Editing a minibinder against bacterial guanylate kinase

The chemical problem at this site on bacterial guanylate kinase is that greasy and polar groups sit side by side. Isoleucines and a valine share the surface with amides, charged side chains and exposed backbone. A binder has to cover the hydrocarbon without stranding polar groups that would otherwise hydrogen bond to water. Here a 64-residue minibinder with three helices takes on that job. All the structures and changes in binding below are computed, and none is measured.

Target sequence: MPNNFIVITAPSGAGKSTLIEKLRKQDPALVFSVSYTTRAPRGREQHGREYFFISEQEFRKMISNNEFLEWAEVHGNLYGTSSAFINEQLSCGKTVLLDIDVQGSIILMDKGVKAVYIFISVPSIAELEKRLRRRATDAPEVIEKRLKNAEKEMAEMHRWQHVIINDNLERAFQNLKIIIYSM

Starting binder: QSEFERWRRAGYTDEERERHIAIQIRFLQRILERLRESPNRSPELRRQLLEAIEEEFRYLLALL

Residues numbered up to 64 belong to the binder, and those above 100 belong to the target. Each mutant is built on and compared with the template, meaning the best design so far.

1. F27M changes a helix 2 residue whose ring rests against the target's N175, I178 and I179. The predicted verdict is a gain, so this becomes the template. M27 keeps I179 and reaches H162, while Q24 picks up a hydrogen bond to the V163 backbone, L35 meets S182 and I53 meets I178. Some contacts around P123, S124 and E127 drop out. A flexible methionine probably lets the helices settle better than a rigid ring does.

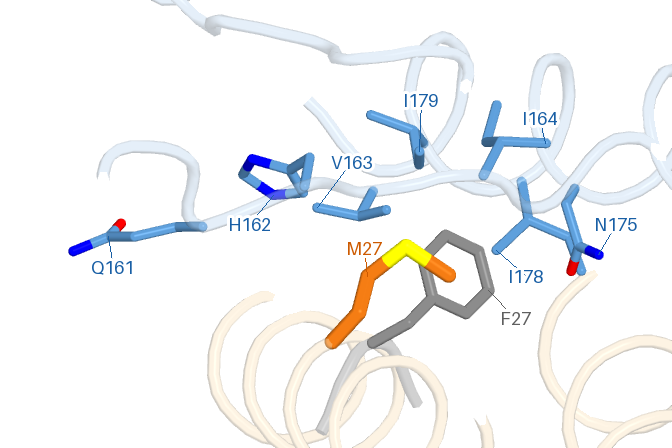
F27M beside the target's H162, N175, I178 and I179, with the old side chain gray, the new one orange and target residues blue. Here and below, any dashes link polar atoms that lie close in one sampled model; the text follows the consensus of the predictions, so the two can differ.

2. R6A+A10V edits helix 1, where R6 grazes D167 and N168 and the backbone of A10 hydrogen bonds to S124. The pair is expected to leave affinity about where it is, and the template stays. A6 makes no lasting contact. V10 keeps the backbone bond and adds P123 and E127, but Q24 loses its bond to V163. The small gains and losses may simply cancel.

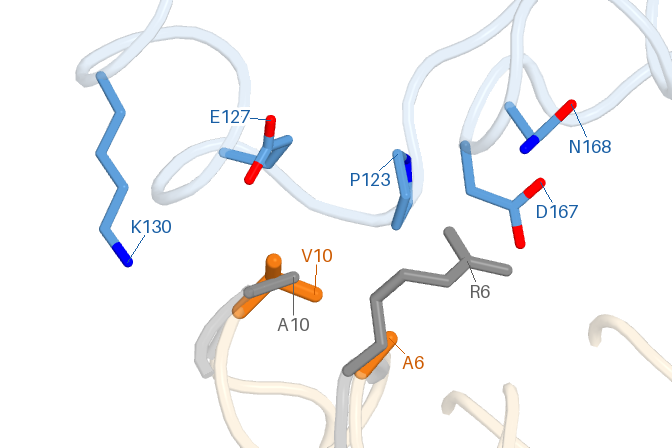
R6A+A10V near the target's P123, E127, D167 and N168.

3. H20Y+I31A alters helix 2. H20 lies against P123 and I165 and hydrogen bonds to the P123 backbone, while I31 sits on I178 and I179. Predicted binding is far better than the template's, and both edits carry forward. Y20 spans I165 and D167, and A31 only brushes I178 and S182. Tyrosine offers a broad ring with a polar tip, and alanine may relieve crowding against the target helix. The credit can't be divided, and the gain comes despite lost contacts at Q24, M27 and E56.

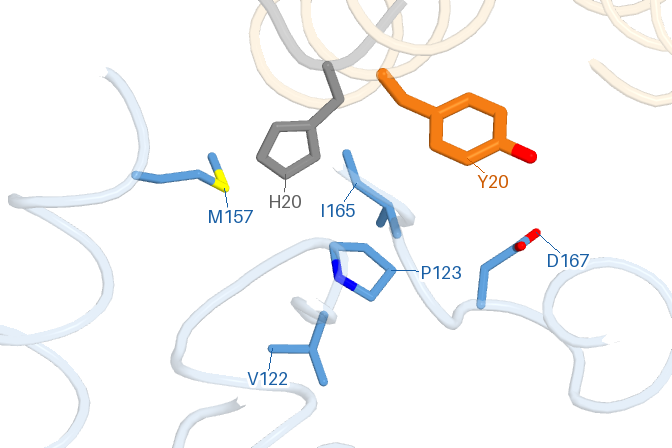
H20Y among the target's P123, I165 and D167.

4. R34A+A52L replaces a helix 2 arginine that hydrogen bonds to S182 and leans on M183, plus a helix 3 alanine touching I178. The computed verdict is neutral, so neither edit is kept. A34 retains only M183, while L52 covers Q174 as well as I178. Extra packing in one place could be paying for the lost hydrogen bond in the other.

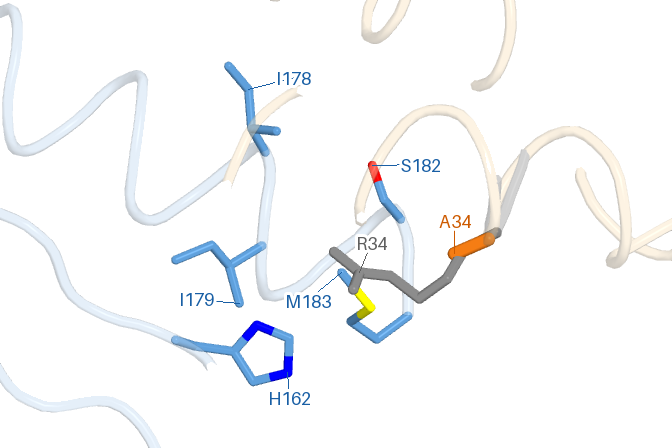
R34A next to the target's S182 and M183.

5. E56N+L64Q removes the salt bridge between E56 in helix 3 and the target's R171, and changes the terminal L64, which stays clear of the target. The pair is expected to raise affinity and joins the template. N56 hydrogen bonds to Q174 and N175, while Q64 remains out of contact. An amide can both donate and accept hydrogen bonds, which plausibly suits these neighbours better than an exposed salt bridge, though an indirect effect of Q64 is possible.

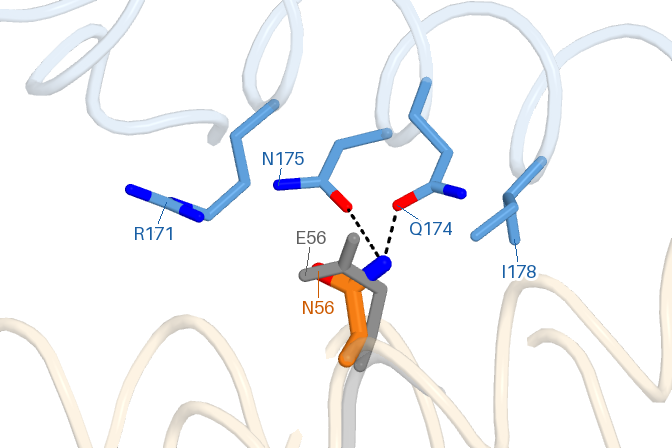
E56N with the target's R171, Q174 and N175.

6. A10P+I23M changes A10, now just within reach of K130, and I23, which sits in helix 2 against the strand residues V163 and I165. Modelled binding is far worse than the template's, so the mutant is dropped. The pose shifts, P10 is out of contact, and M23 keeps only V163. W7, Y12 and E16 lose their holds on D167, E127 and S124. Proline may distort helix 1, methionine may fit the strand poorly, or both.

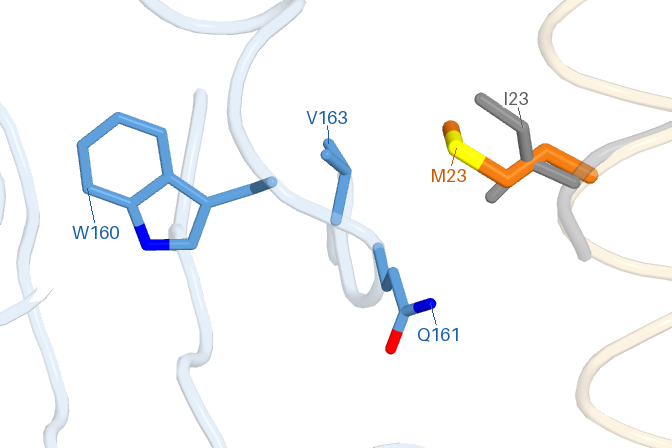
I23M near the target's W160, Q161 and V163, with the old binder laid onto the new pose.

7. I23Q+L35T swaps out the isoleucine covering V163 and I165 and a helix 2 leucine resting on S182. The predicted verdict is a large loss, and the template stands. Q23 only skims W160 and V163, while T35 gains a hydrogen bond to S182. The same W7, Y12 and E16 contacts disappear. Both edits put polar groups where hydrocarbon was, and the new bond apparently can't make up for that.

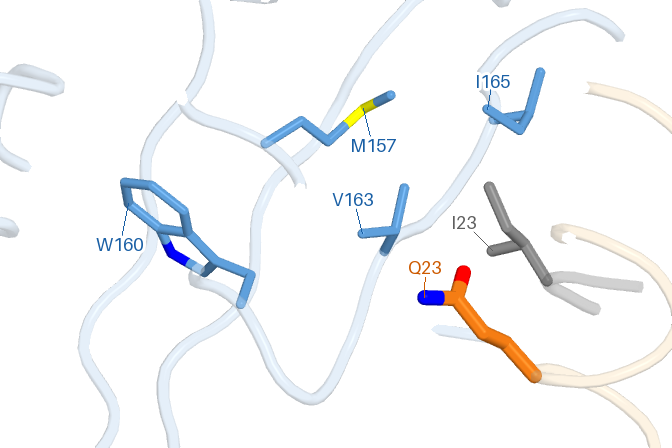
I23Q beside the target's W160, V163 and I165.

8. L35Q changes only the leucine against S182. It is expected to lower affinity sharply and is discarded. Q35 makes glancing contact with Y181 and S182. N40 finds the Y181 backbone, but R34 loses its hydrogen bond to S182, and R41 loses its bonds to the backbone of Y181 and S182. With no other edit involved, the likely reading is that leucine supports the geometry these arginines need.

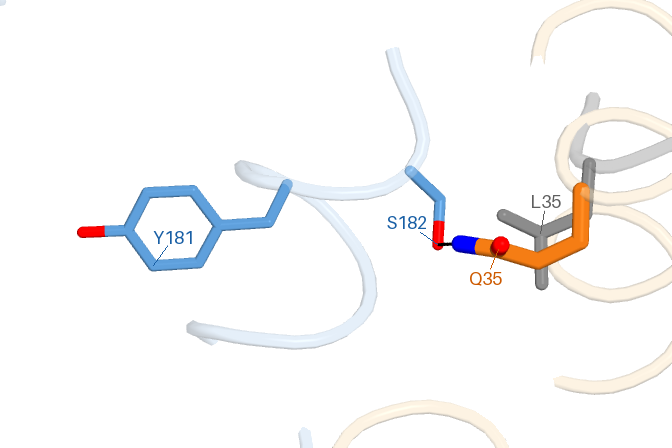
L35Q beside the target's Y181 and S182.

9. L28P+A52P replaces L28 in helix 2, at the edge of contact with I178, and A52, which lies against Q174 and I178. Predicted binding falls far below the template's, and neither edit stays. P28 does sit against I178, but P52 merely grazes Q174 and K177. Y12 lets go of E127, and L35 and R41 stop pressing on S182. Proline lacks the backbone NH that a helix relies on, so distorted helices are the probable cause.

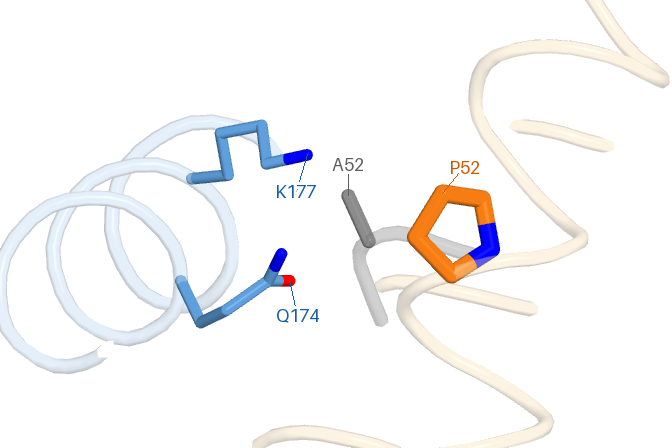
A52P near the target's Q174 and K177, with the old binder laid onto the new pose.

10. A10I+L28F enlarges two residues that only brush the target, A10 at K130 and L28 at I178. The computed verdict is a large loss, leaving the template unchanged. I10 makes a backbone hydrogen bond to K130, and F28 presses on N175 and I178. However, Q24 loses the bond it makes to the I165 backbone in the template, and N56 loses N175. The ring may be crowding these polar contacts, although I10 could contribute.

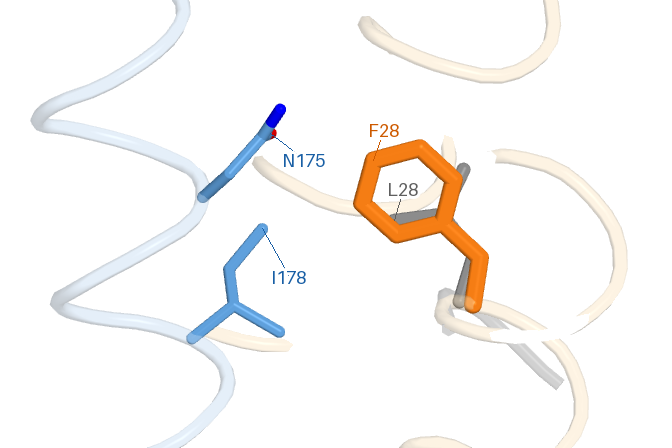
L28F against the target's N175 and I178.

11. I23W+A52H puts rings in place of I23, on V163 and I165, and A52, on Q174 and I178. The pair is expected to weaken binding greatly and is set aside. W23 keeps both partners and adds M157 and H158, H52 keeps both of its own, and L49 gains I178. The contacts don't explain this result, though a bulky ring can touch more surface while fitting it worse.

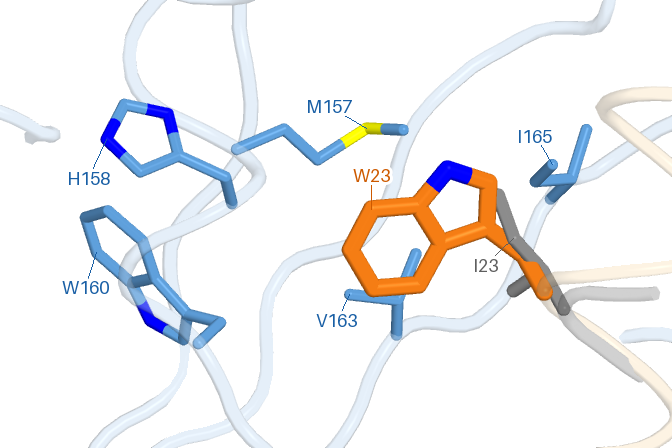
I23W among the target's M157, H158, V163 and I165.

12. L28F+L49T changes L28, at the fringe of I178, and L49, which lies in helix 3 against Y181 and S182. Modelled binding is much poorer than the template's, so nothing carries forward. F28 again meets N175 and I178, and T49 trades its old partners for I178. The Q24 bond to I165 and the N56 bond to N175 vanish as in mutant 10. That repeat points to F28, though uncovering Y181 may also cost something.

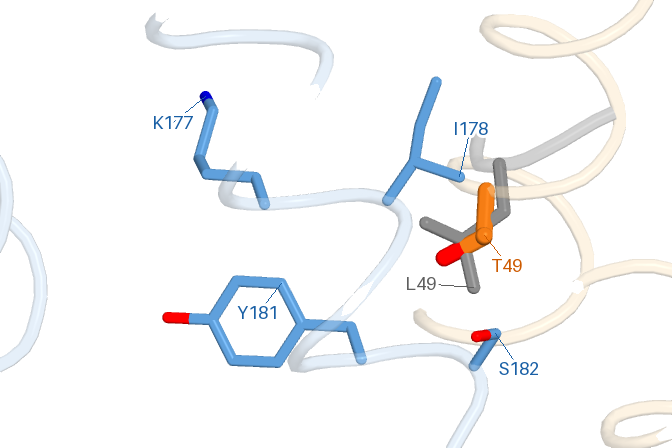
L49T near the target's I178, Y181 and S182.

13. Y12N+N56R replaces the loop tyrosine that rests on P123 and hydrogen bonds to E127, along with the asparagine bonded to Q174 and N175. The predicted verdict is a large loss, and the template is retained. The complex can't be modelled reliably, so there are no new contacts to interpret. On general chemistry, asparagine lacks tyrosine's reach, and an arginine at 56 could be repelled by the target's R171.

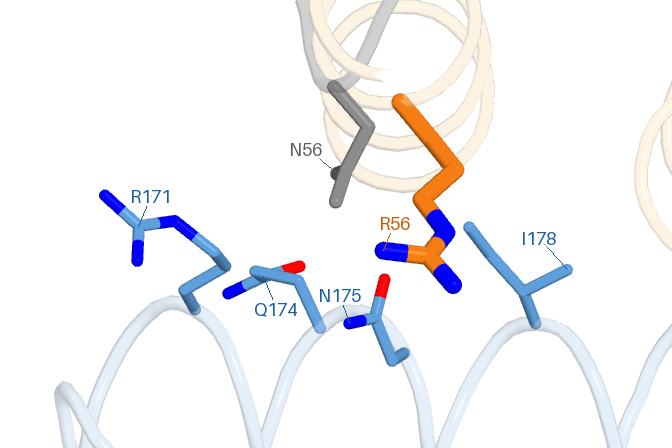
N56R with the target's R171, Q174 and N175.

14. R30V+A31F edits neighbours in helix 2. R30 lies along Q161 and hydrogen bonds to its backbone, while A31 lightly touches I178 and S182. The pair is expected to cut affinity heavily and is not kept. V30 hardly reaches Q161 and H162. F31 contacts N175, I178 and I179, while M27 loses I179, Q24 loses the I165 backbone and W7 loses D167. The ring may wedge the surfaces apart, which would agree with mutant 3, but the missing arginine is also a suspect.

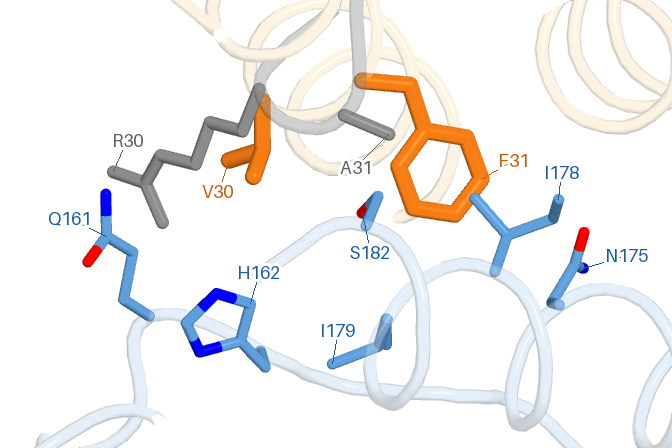
R30V+A31F beside the target's Q161, H162, N175, I178 and I179.

15. I23H+L45M changes the isoleucine over V163 and I165, plus L45, a helix 3 residue grazing Y181. Predicted binding is far worse than the template's, and the mutant is dropped. M45 sits more fully on Y181, but H23 leaves its hydrophobic partners and only skims Q161. Y12 loses E127, E16 loses S124, and Y20 loses the hydrogen bond it has with D167 in the template. A polar ring is probably a poor match for this greasy strand.

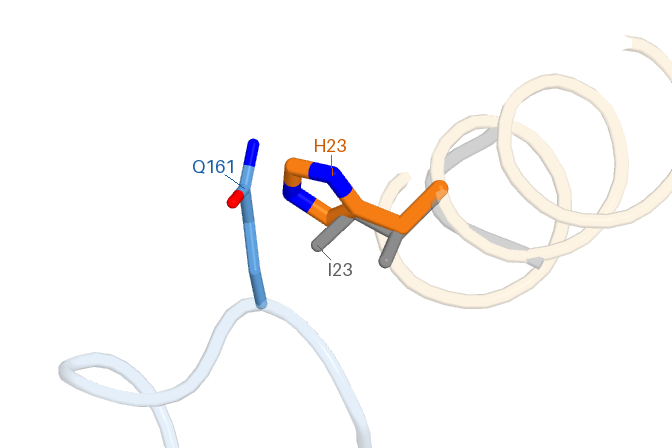
I23H near the target's Q161, with the old binder laid onto the new pose.

16. I25R+A52L changes I25, a helix 2 residue out of contact with the target, and A52, against Q174 and I178. The computed verdict is a gain, making this the new template. R25 also stays off the target, L52 keeps alanine's partners, and N56 loses its bond to N175. Leucine may cover I178 more fully, which would fit mutant 4 if R34A cancelled the benefit there. R25 could also help indirectly, and the contacts don't settle it.

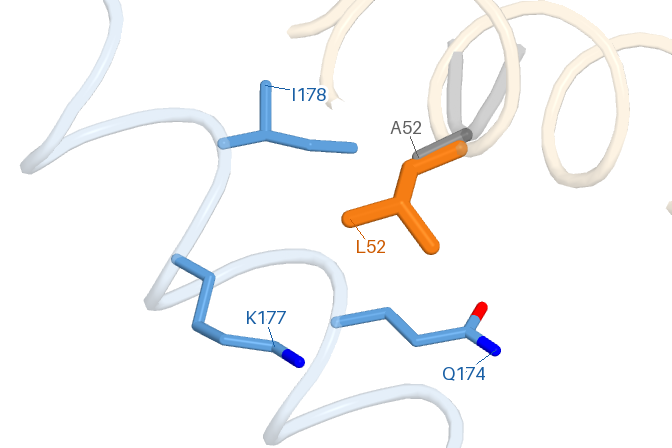
A52L beside the target's Q174, K177 and I178.

17. I23L+Q24R alters I23, on V163 and I165, and the adjacent glutamine that hydrogen bonds to the I165 backbone. The pair is expected to lower affinity steeply, so the template stays. L23 holds only I165. R24 gives up the backbone bond for one to N175 and brings its positive charge close to R171, while W7 loses P123. Charge repulsion and poorer coverage of the strand are both plausible causes.

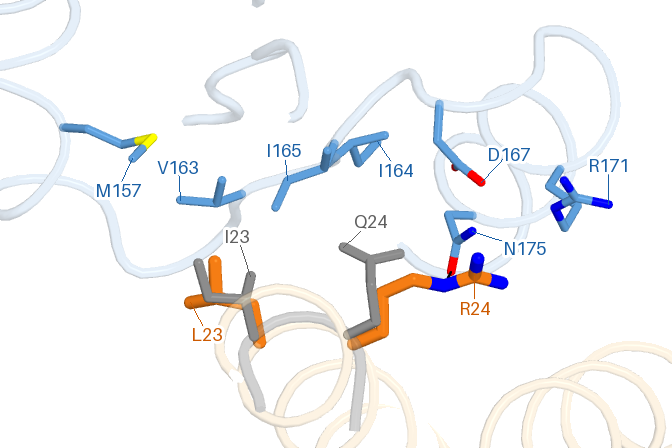
I23L+Q24R among the target's V163, I165, R171 and N175.

18. I23V trims a single carbon from the side chain covering V163 and I165. Predicted binding is on par with the template's, so isoleucine stays. V23 keeps both partners. Like isoleucine, valine branches at the beta carbon, and that compact shape may be what this spot needs. Methionine, glutamine, tryptophan, histidine and leucine all lack it, although each is tested only alongside another edit.

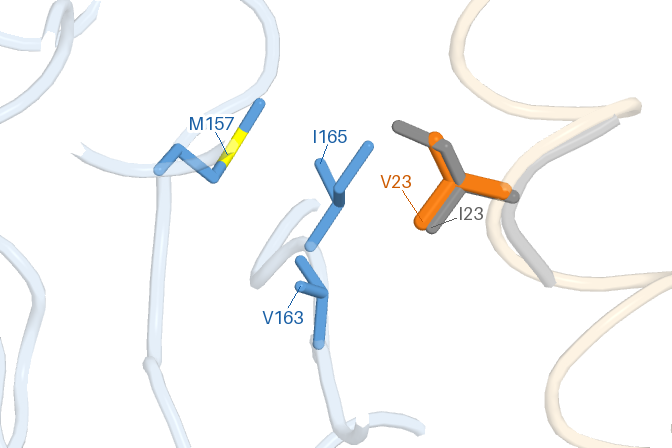
I23V beside the target's M157, V163 and I165.

The best design overall is mutant 16, carrying H20Y+I25R+F27M+I31A+A52L+E56N+L64Q. It is predicted to bind far better than the starting design, and its interface is modelled with confidence.

Final binder: QSEFERWRRAGYTDEERERYIAIQRRMLQRALERLRESPNRSPELRRQLLELIEENFRYLLALQ

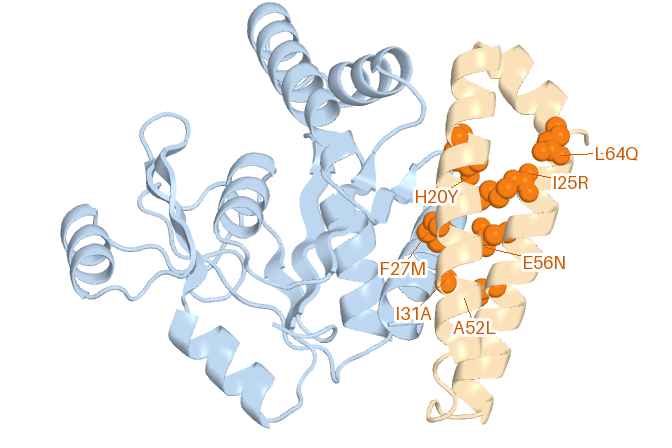
The whole final complex, with the target pale blue, the binder pale orange and side chains that differ from the start as orange spheres.

So what does this target want? Over V163 and I165, the predictions favor a compact, beta-branched hydrophobe at binder position 23, either isoleucine or valine. Beside it, Y20 covers I165 and hydrogen bonds to D167, and Q24 bonds to the I165 backbone. W7, Y12, E16 and Y59 hold the surrounding P123, S124, E127, D167 and R171.

Along the target helix, they favor moderate bulk: methionine over phenylalanine at 27, a small residue at 31, leucine at 52 with I53 against I178, and a neutral amide at 56 facing Q174. At the target's C-terminal end, L35 and L49 supply the packing while R34 and R41 supply hydrogen bonds.

The predictions argue against glutamine at 35, polar or bulky residues at 23, phenylalanine at 28 or 31, prolines within helices, and arginine at 24 or 56 near R171. Only the first of these is tested alone, so the others are best treated as cautions drawn from paired edits.